# Side-chain swaps in a nanobody against a phage head-tail connector protein

The target was a phage gp6-like head-tail connector protein from Dysosmobacter: MALTDERRESLLAYCNLTELADDPEVKLLIPIFYAGTVGYMEGAGVTRSESDANRAALYDLCVNAMVLDAWDNRDTKEPVSQAAENPAFRRSLNQLKRTEPAVSDSDT

The starting nanobody, numbered sequentially along its chain, was: QVQLQESGGGLVQAGGSLRLSCAASGTISSFEFLGWYRQAPGKERELVAGIDSDGETSYADSVKSRFTISRDNAKNTVYLQMNSLKPEDTAVYYCAALELTPGARFYWGQGTQVTVSS

The two are predicted to dock like this:
């Protein structure tokens, strides 16, 4: 799932990075963290709904939390705890996994 | 476990050039980000130059056109070519690599001193 300009703006606002939108580190790392978190959600079997606004909002909240965690810990010299192990995050992710709509193999 | 080792630092006169190298114990093509940061005494560490897995680069404004980041995947090495050096470039330079996990993991070298005398 590509990072649109609108999604990037909302993500930067969540991370409190709006005033740094043109900063070279923000421009390079935030899209990388976003792609990584979308990949994590995909590996967990979770997709973003285009028709269920509540599900889409919960998905975006999980992605936002993971990107912020990666950003906040980007310059530590030691391994950092991951947002994926946070109990509140795990509950939200598990709800998404349990409620994932069935995927049709063919649409006509 | 990834280890990064910088080399090529030293003392150089203003206007001179240095080439920093960072050798990785892992395959650098598997990292989503490779970069050079620097930290002068009393200042926060800042990104100097970065390169992603697609080859997209980003530079601090203060080093644009003077510094060039590159990588050689066959040698597992990332480079920083530093030209037209200024006393303000004096700092410890750190190599960094990013491995994507749910919380991202950065690996850092021990740093190499660059000192630019006037």
């Amino acid at each position: 799932m590509a990072l649109t300009d609108e999604r990037r703006e909302s993500l930067l606002a969540y991370c409190n990075l709006t005033e740094l939108a043109d900063d070279p580190e923000v421009k390079l790392l935030i899209p990388i963290f976003y792609a990584g978190t979308v990949g994590y959600m995909e590996g967990a079997g979770v997709t973003r709904s285009e028709s269920d606004a509540n599900r889409a909002a919960l998905y975006d909240l999980c992605v936002n939390a993971m990107v912020l965690d990666a950003w906040d810990n980007r310059d530590t010299k030691e391994p950092v705890s991951q947002a994926a192990e946070n109990p509140a995050f795990r509950r939200s992710l598990n709800q998404l996994k349990r409620t994932e709509p069935a995927v049709s193999d063919s649409d006509t | 476990q990834v280890q990064l080792q910088e080399s090529g630092g030293g003392l150089v006169q203003a206007g001179g050039s240095l080439r920093l190298s960072c050798a990785a114990s892992g395959t650098i093509s598997s990292f989503e980000f490779l970069g050079w940061y620097r930290q002068a005494p009393g200042k926060e560490r800042e990104l100097v130059a970065g390169i992603d897995s697609d080859g997209e680069t980003s530079y601090a404004d203060s080093v644009k056109s003077r510094f060039t980041i590159s990588r050689d995947n066959a040698k597992n090495t990332v480079y920083l070519q530093m030209n037209s050096l200024k006393p303000e470039d004096t700092a410890v330079y750190y190599c960094a690599a990013l491995e994507l996990t749910p919380g991202a993991r950065f690996y850092w070298g021990q740093g190499t001193q660059v000192t630019v005398s006037s």

All structures and binding outcomes here were predicted by computer, and none was measured in an experiment.

Step 1. The E56N+L98G+R105K+F106Y form of the binder was predicted to grip the target less tightly than the starting design, which remained the baseline. In CDR3, L98 had rested against target F33, and F106 against target L29, F33 and R74. Removing the leucine side chain and adding a hydroxyl to the ring may have spoiled this largely greasy contact, but the variant could not be placed reliably, so the cause stayed open.

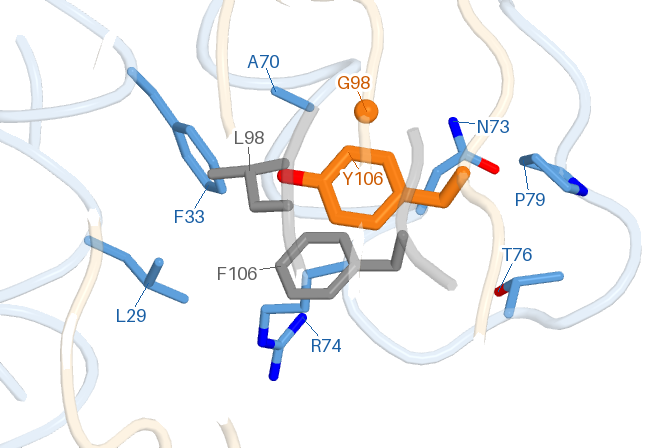
F106Y and L98G are shown near target L29, F33 and R74, with old side chains gray, new ones orange and target residues blue. Throughout, dashed lines are the polar contacts of just the one model drawn; only those that persist from model to model count as bonds in the text.

Step 2. For S58D, the computation gave tighter binding, and the swap entered the baseline. This CDR2 serine had hydrogen-bonded to the backbone of target P24. Aspartate gave up that bond, stayed against target P24 and L28, and formed a salt bridge with target K27. Pairing opposite charges probably more than repaid the loss.

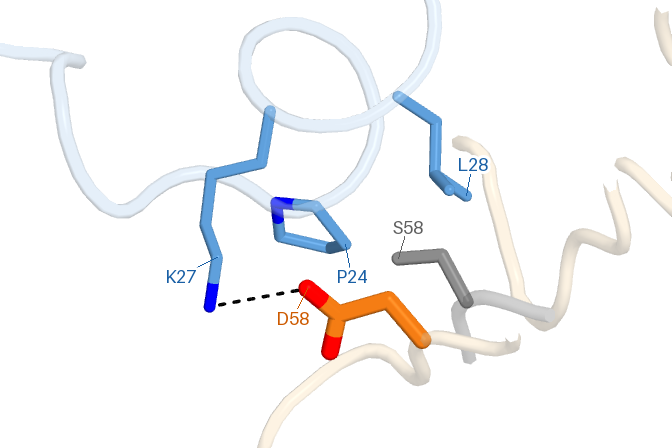
S58D is shown with target P24, K27 and L28.

Step 3. With L100D present, the binder's modelled hold loosened, so the swap was dropped. The CDR3 leucine had covered I32 and G36 on a target helix, whereas aspartate found no lasting contact, and binder A104 also left target F33. A short, charged side chain seemed a poor match for this nonpolar surface.

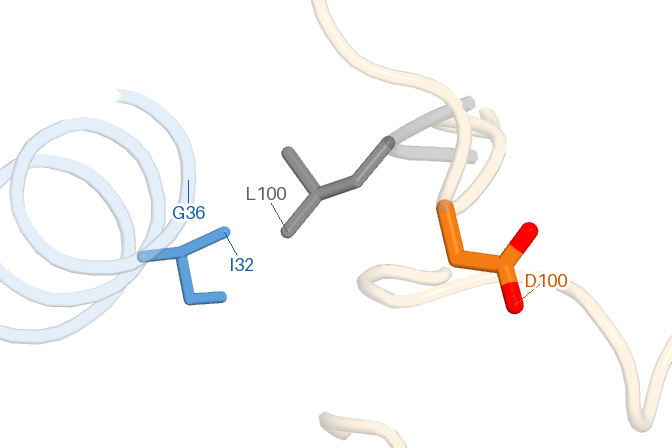
L100D is shown with target I32 and G36.

Step 4. The set E32Q+G50R+D58L+L98Y fell far below the baseline in predicted binding and was discarded. It removed the acid that paired with target K27, put a long arginine where G50 had skimmed target L28, and enlarged L98 beside target I32 and F33. Lost charge pairing and crowding were both plausible, but no dependable pose emerged.

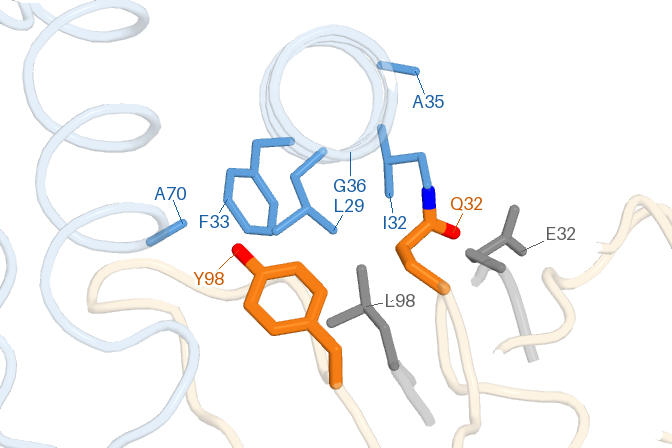
L98Y and E32Q are shown near target L29, I32 and F33.

Step 5. Computationally, the binder carrying D52T bound better than the baseline and replaced it. The CDR2 aspartate had only grazed target L28 and I32. Threonine settled against L28, as did binder E56. Trading a charge for a small side chain with a methyl group likely suited that hydrophobic leucine.

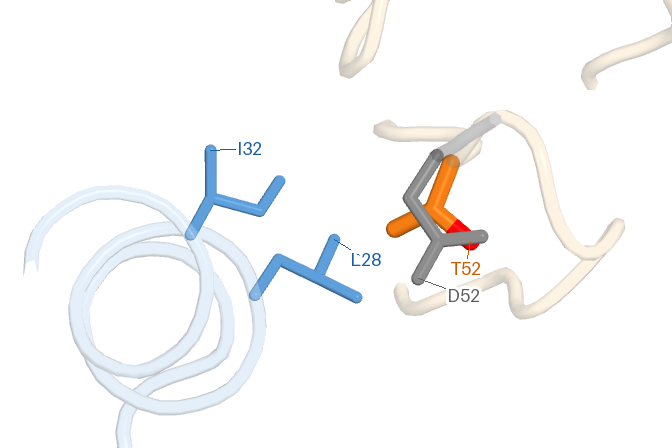
D52T is shown with target L28 and I32.

Step 6. The F33N+T52I+L100I+R105L form was predicted to grip far less tightly and was rejected. It adopted a different pose, in which binder positions 33 and 52 no longer covered target L28. I100 lay against target T37 and Y40, while L105 exchanged the arginine's salt bridge to target E78 for contacts around target P79. Losing the CDR1 ring from target L28 and L29 may have helped unseat the binder, though no swap was tested alone.

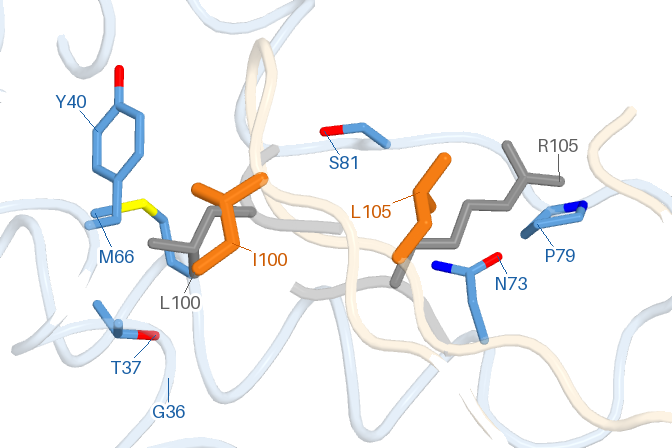
R105L and L100I are shown near target T37, Y40 and P79, with the old binder laid onto the new pose.

Step 7. For E32Q+P102G+A104P+F106W, the calculation gave stronger binding, and all four swaps were carried forward. W106 kept the phenylalanine's contacts with target L29 and R74 and added a hydrogen bond to the R74 backbone, while framework W108 reached target K77. Q32 stayed against target I32, position 102 remained free, and P104 touched target F33 more lightly than alanine had. Tryptophan's ring NH, a donor that phenylalanine lacks, offered a plausible explanation, but the credit belonged to the set.

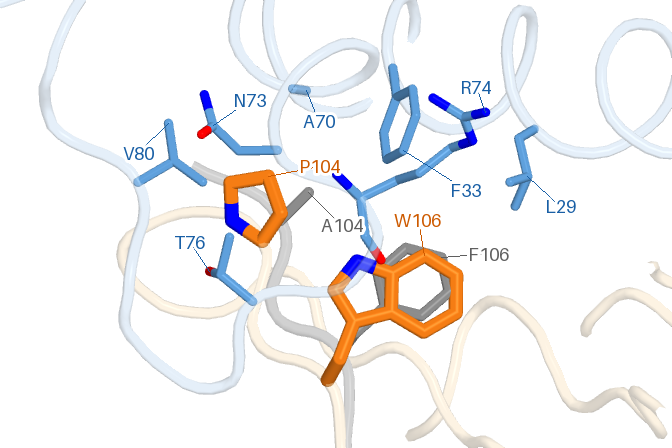
F106W and A104P are shown near target L29, F33, A70 and R74.

Step 8. With S30I+D54E+G55D+L100Y in place, the predicted hold tightened, giving a new baseline. Binder positions 30, 54 and 55 made no persistent contact before or after. Where L100 had leaned on target I32, tyrosine lay against target F33 and G36 and hydrogen-bonded to T37. Glycine leaves room on a helix for a flat ring, so Y100 looked the likeliest contributor, although it was not isolated here.

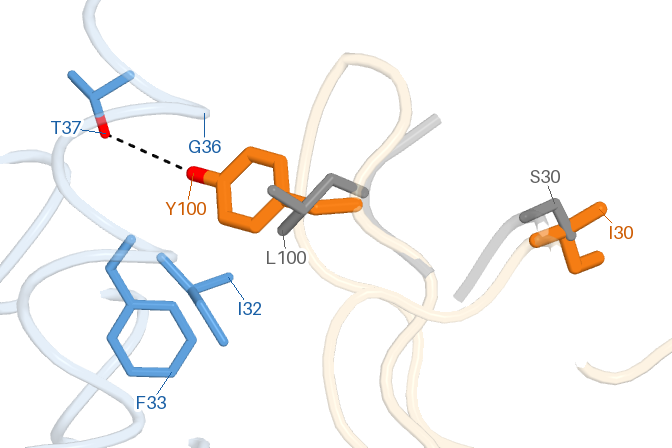
L100Y and S30I are shown with target I32, F33, G36 and T37.

Step 9. The set E56D+D58N+Y59T+L98F underperformed the baseline in the prediction and was set aside. Neutral N58 still met target P24 and L28 but lost the salt bridge to K27, and the shorter D56 scarcely reached L28. Position 59 stayed marginal. F98 added target I32 to the leucine's contact with target F33, which apparently did not offset the CDR2 losses.

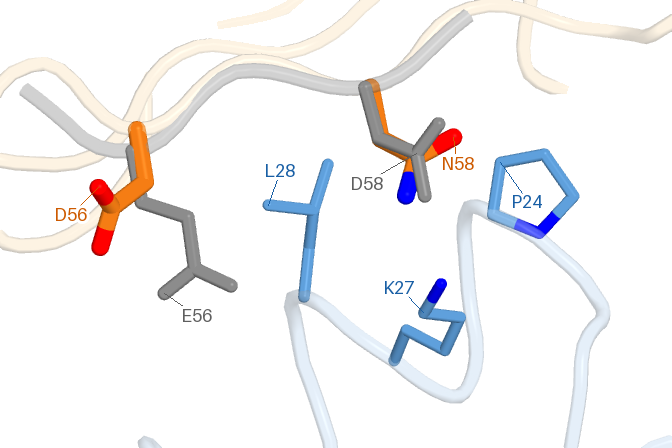
D58N and E56D are shown with target P24, K27 and L28.

Step 10. In the model, the binder carrying D58N+Y59N+Y100L+G102L bound less well than the baseline, which was retained. The salt bridge to target K27 disappeared again, and L100 returned to target I32, giving up the tyrosine's contacts with target F33, G36 and T37. Positions 59 and 102 only brushed the target either way. Either of the main losses could have explained the decline.

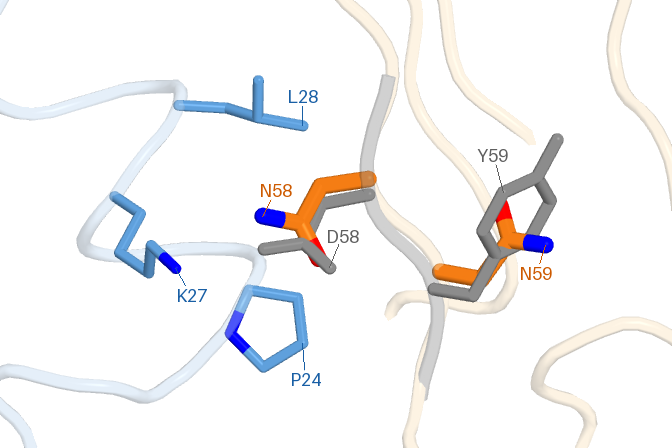
D58N and Y59N are shown with target P24, K27 and L28.

Step 11. The G50S form was predicted to grip far less tightly and was not kept. Serine, like glycine, only skimmed target L28, yet the pose shifted: binder F33 came off L28 and framework Y37 lost its close fit against target E25. New contacts around target I32, F33 and G36 did not compensate. This CDR2 position seemed to need glycine's small size or backbone freedom, consistent with the set containing G50R.

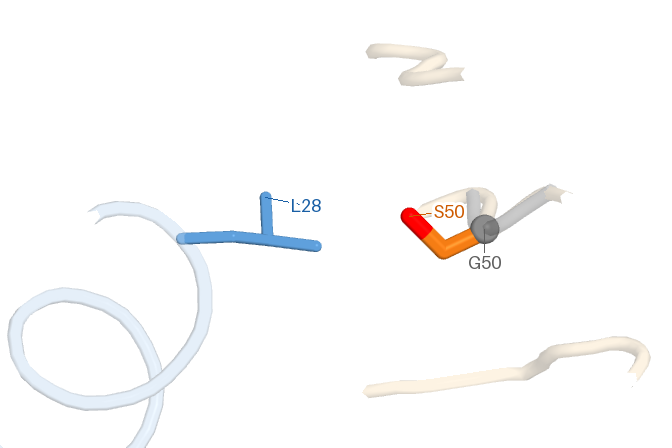
G50S is shown beside target L28, with the old binder laid onto the new pose.

Step 12. Computed binding for Y100K was much weaker, so tyrosine stayed. Lysine held no stable contact, forfeiting both the ring's fit against target F33 and G36 and the hydrogen bond to T37. Together with L100D, this suggested that the patch wanted an uncharged surface and had little use for a charge of either sign.

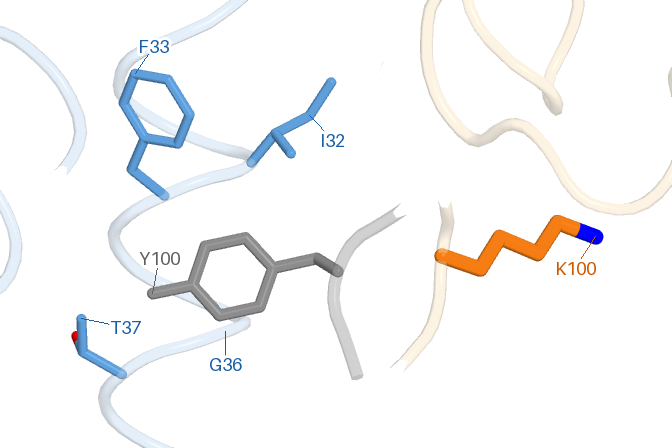
Y100K is shown with target I32, F33, G36 and T37.

Step 13. With Q32R+F33V+P104V+W106Q present, the predicted hold loosened greatly, and the baseline stood. The set removed binder F33's ring from target L28 and L29 and W106's ring from target L29, F33 and R74. It also altered the residues facing target I32 and A70. Losing so much aromatic surface was a reasonable suspect, but the model gave no trustworthy pose in which to check it.

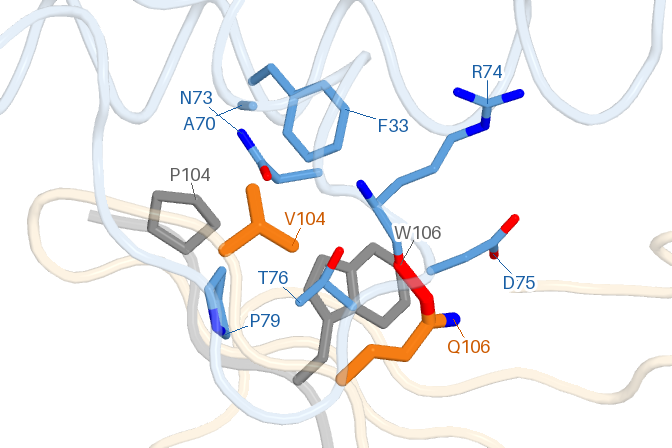
P104V and W106Q are shown near target F33, A70 and R74.

Step 14. The set T52S+Y59V+G103T+P104Y ranked below the baseline in predicted binding and was dropped. Y104 kept the proline's contact with target A70, reached target F33 and hydrogen-bonded to the backbone of target I32 and F33. However, binder Y100 and W106 both lost their packing against that phenylalanine, and S52 lost threonine's light touch on target L28 and I32. Positions 59 and 103 stayed peripheral. The new ring may have displaced more useful contacts than it supplied.

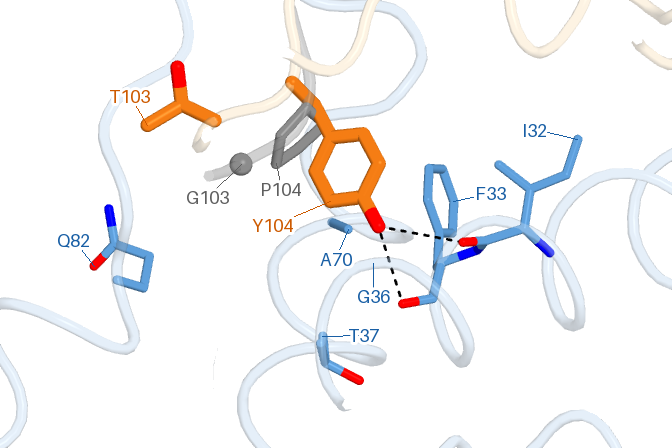
P104Y and G103T are shown near target I32, F33 and A70.

Step 15. Computationally, the binder carrying G102Y bound comparably to the baseline, so glycine was kept. That CDR3 glycine had just brushed target Y40, and tyrosine found no regular partner. Extra bulk apparently mattered little when it did not meet the target.

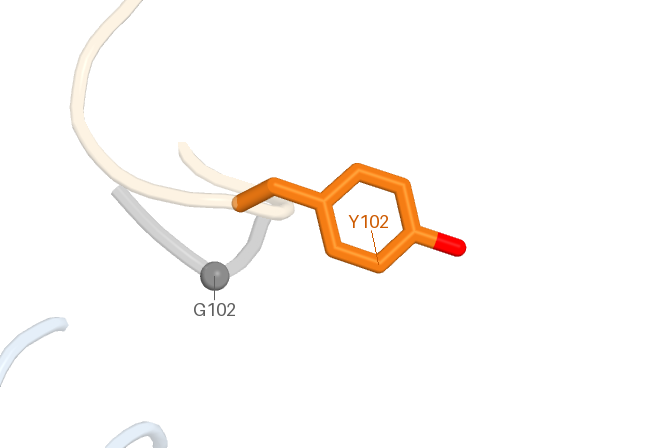
G102Y is shown, with no target residue close enough to be drawn.

Step 16. The Y59L form was predicted to grip about as tightly, and the baseline was unchanged. Tyrosine and leucine each made only glancing contact with target P24, suggesting that this CDR2 ring contributed little to the interface.

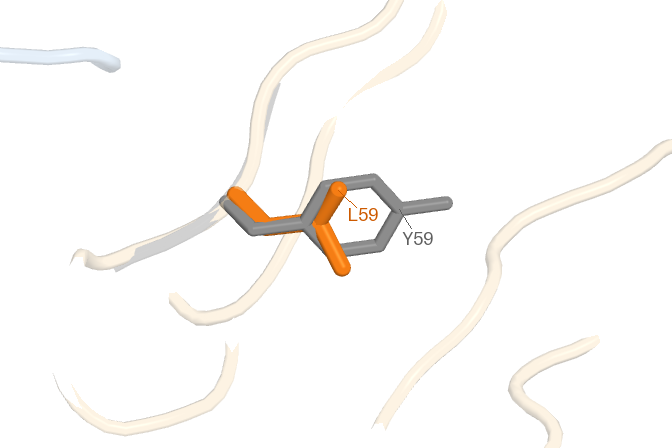
Y59L is shown, with no target residue near enough to appear.

Step 17. For D58M, the computation gave far weaker binding, and aspartate was retained. Methionine lay against target P24, K27 and L28 but could not form the salt bridge, and binder E56 slipped off L28. As the serine and asparagine variants had also suggested, touching these residues seemed no substitute for complementing the lysine's charge.

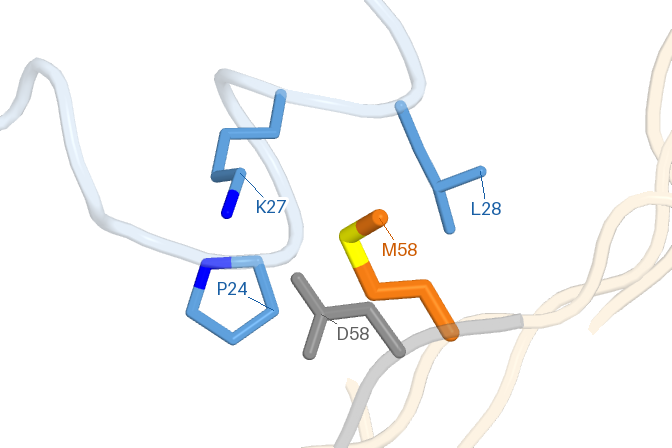
D58M is shown with target P24, K27 and L28.

Step 18. With G103Q present, the modelled hold stayed about the same, and the swap was not adopted. Glycine had made no sustained contact and glutamine merely grazed target P79, so this part of CDR3 appeared to be peripheral.

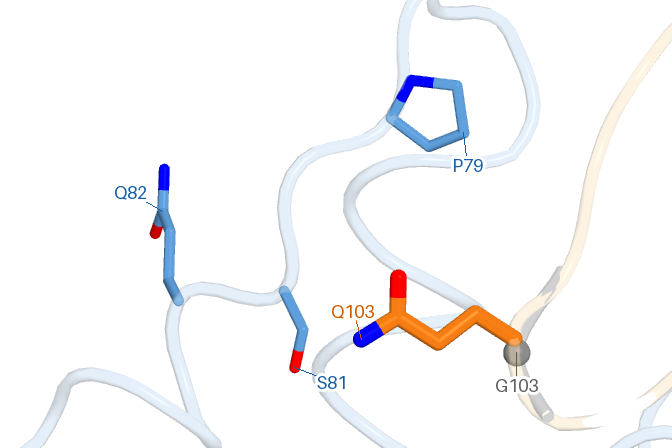
G103Q is shown with target P79, S81 and Q82.

The best design overall was the baseline from step 8, carrying S30I+E32Q+D52T+D54E+G55D+S58D+L100Y+P102G+A104P+F106W. It had a confidently modelled interface and was predicted to bind far better than the starting design.

Its sequence was: QVQLQESGGGLVQAGGSLRLSCAASGTISIFQFLGWYRQAPGKERELVAGITSEDETDYADSVKSRFTISRDNAKNTVYLQMNSLKPEDTAVYYCAALEYTGGPRWYWGQGTQVTVSS

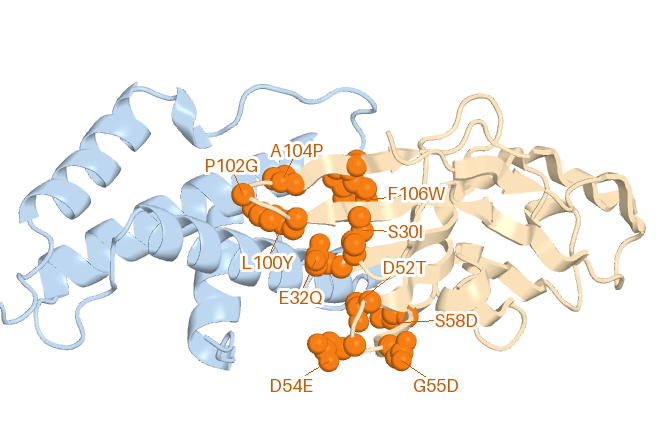
The whole final complex is shown with the target pale blue, the binder pale orange and side chains that differ from the start as orange spheres.

The predictions favored a binder that covered the target's hydrophobic helical surface at L28, L29, I32 and F33, with polar partners at its edges. The clearest preferences, each backed by single swaps, were for aspartate at binder position 58 opposite target K27, glycine at 50, threonine over aspartate at 52, and an uncharged residue at 100, where tyrosine could lie over target G36 and hydrogen-bond to T37.

The favored design also placed binder F33 against target L28 and L29, L98 against target F33, and W106 against target L29, F33 and R74. Binder Q32, E56 and the compact P104 met target I32, L28 and A70, respectively. These positions were only varied in groups, so their individual needs were less certain. Framework Y37 and L47, by target P24 and E25, and W108, by target K77, were never varied.

The predictions argued against a neutral residue at binder position 58, a charge at 100 and even a small side chain at 50, and more tentatively against removing the rings at 33 and 106 or adding bulk at 104. Positions 59, 102 and 103 tolerated the single swaps tried but gained nothing from them.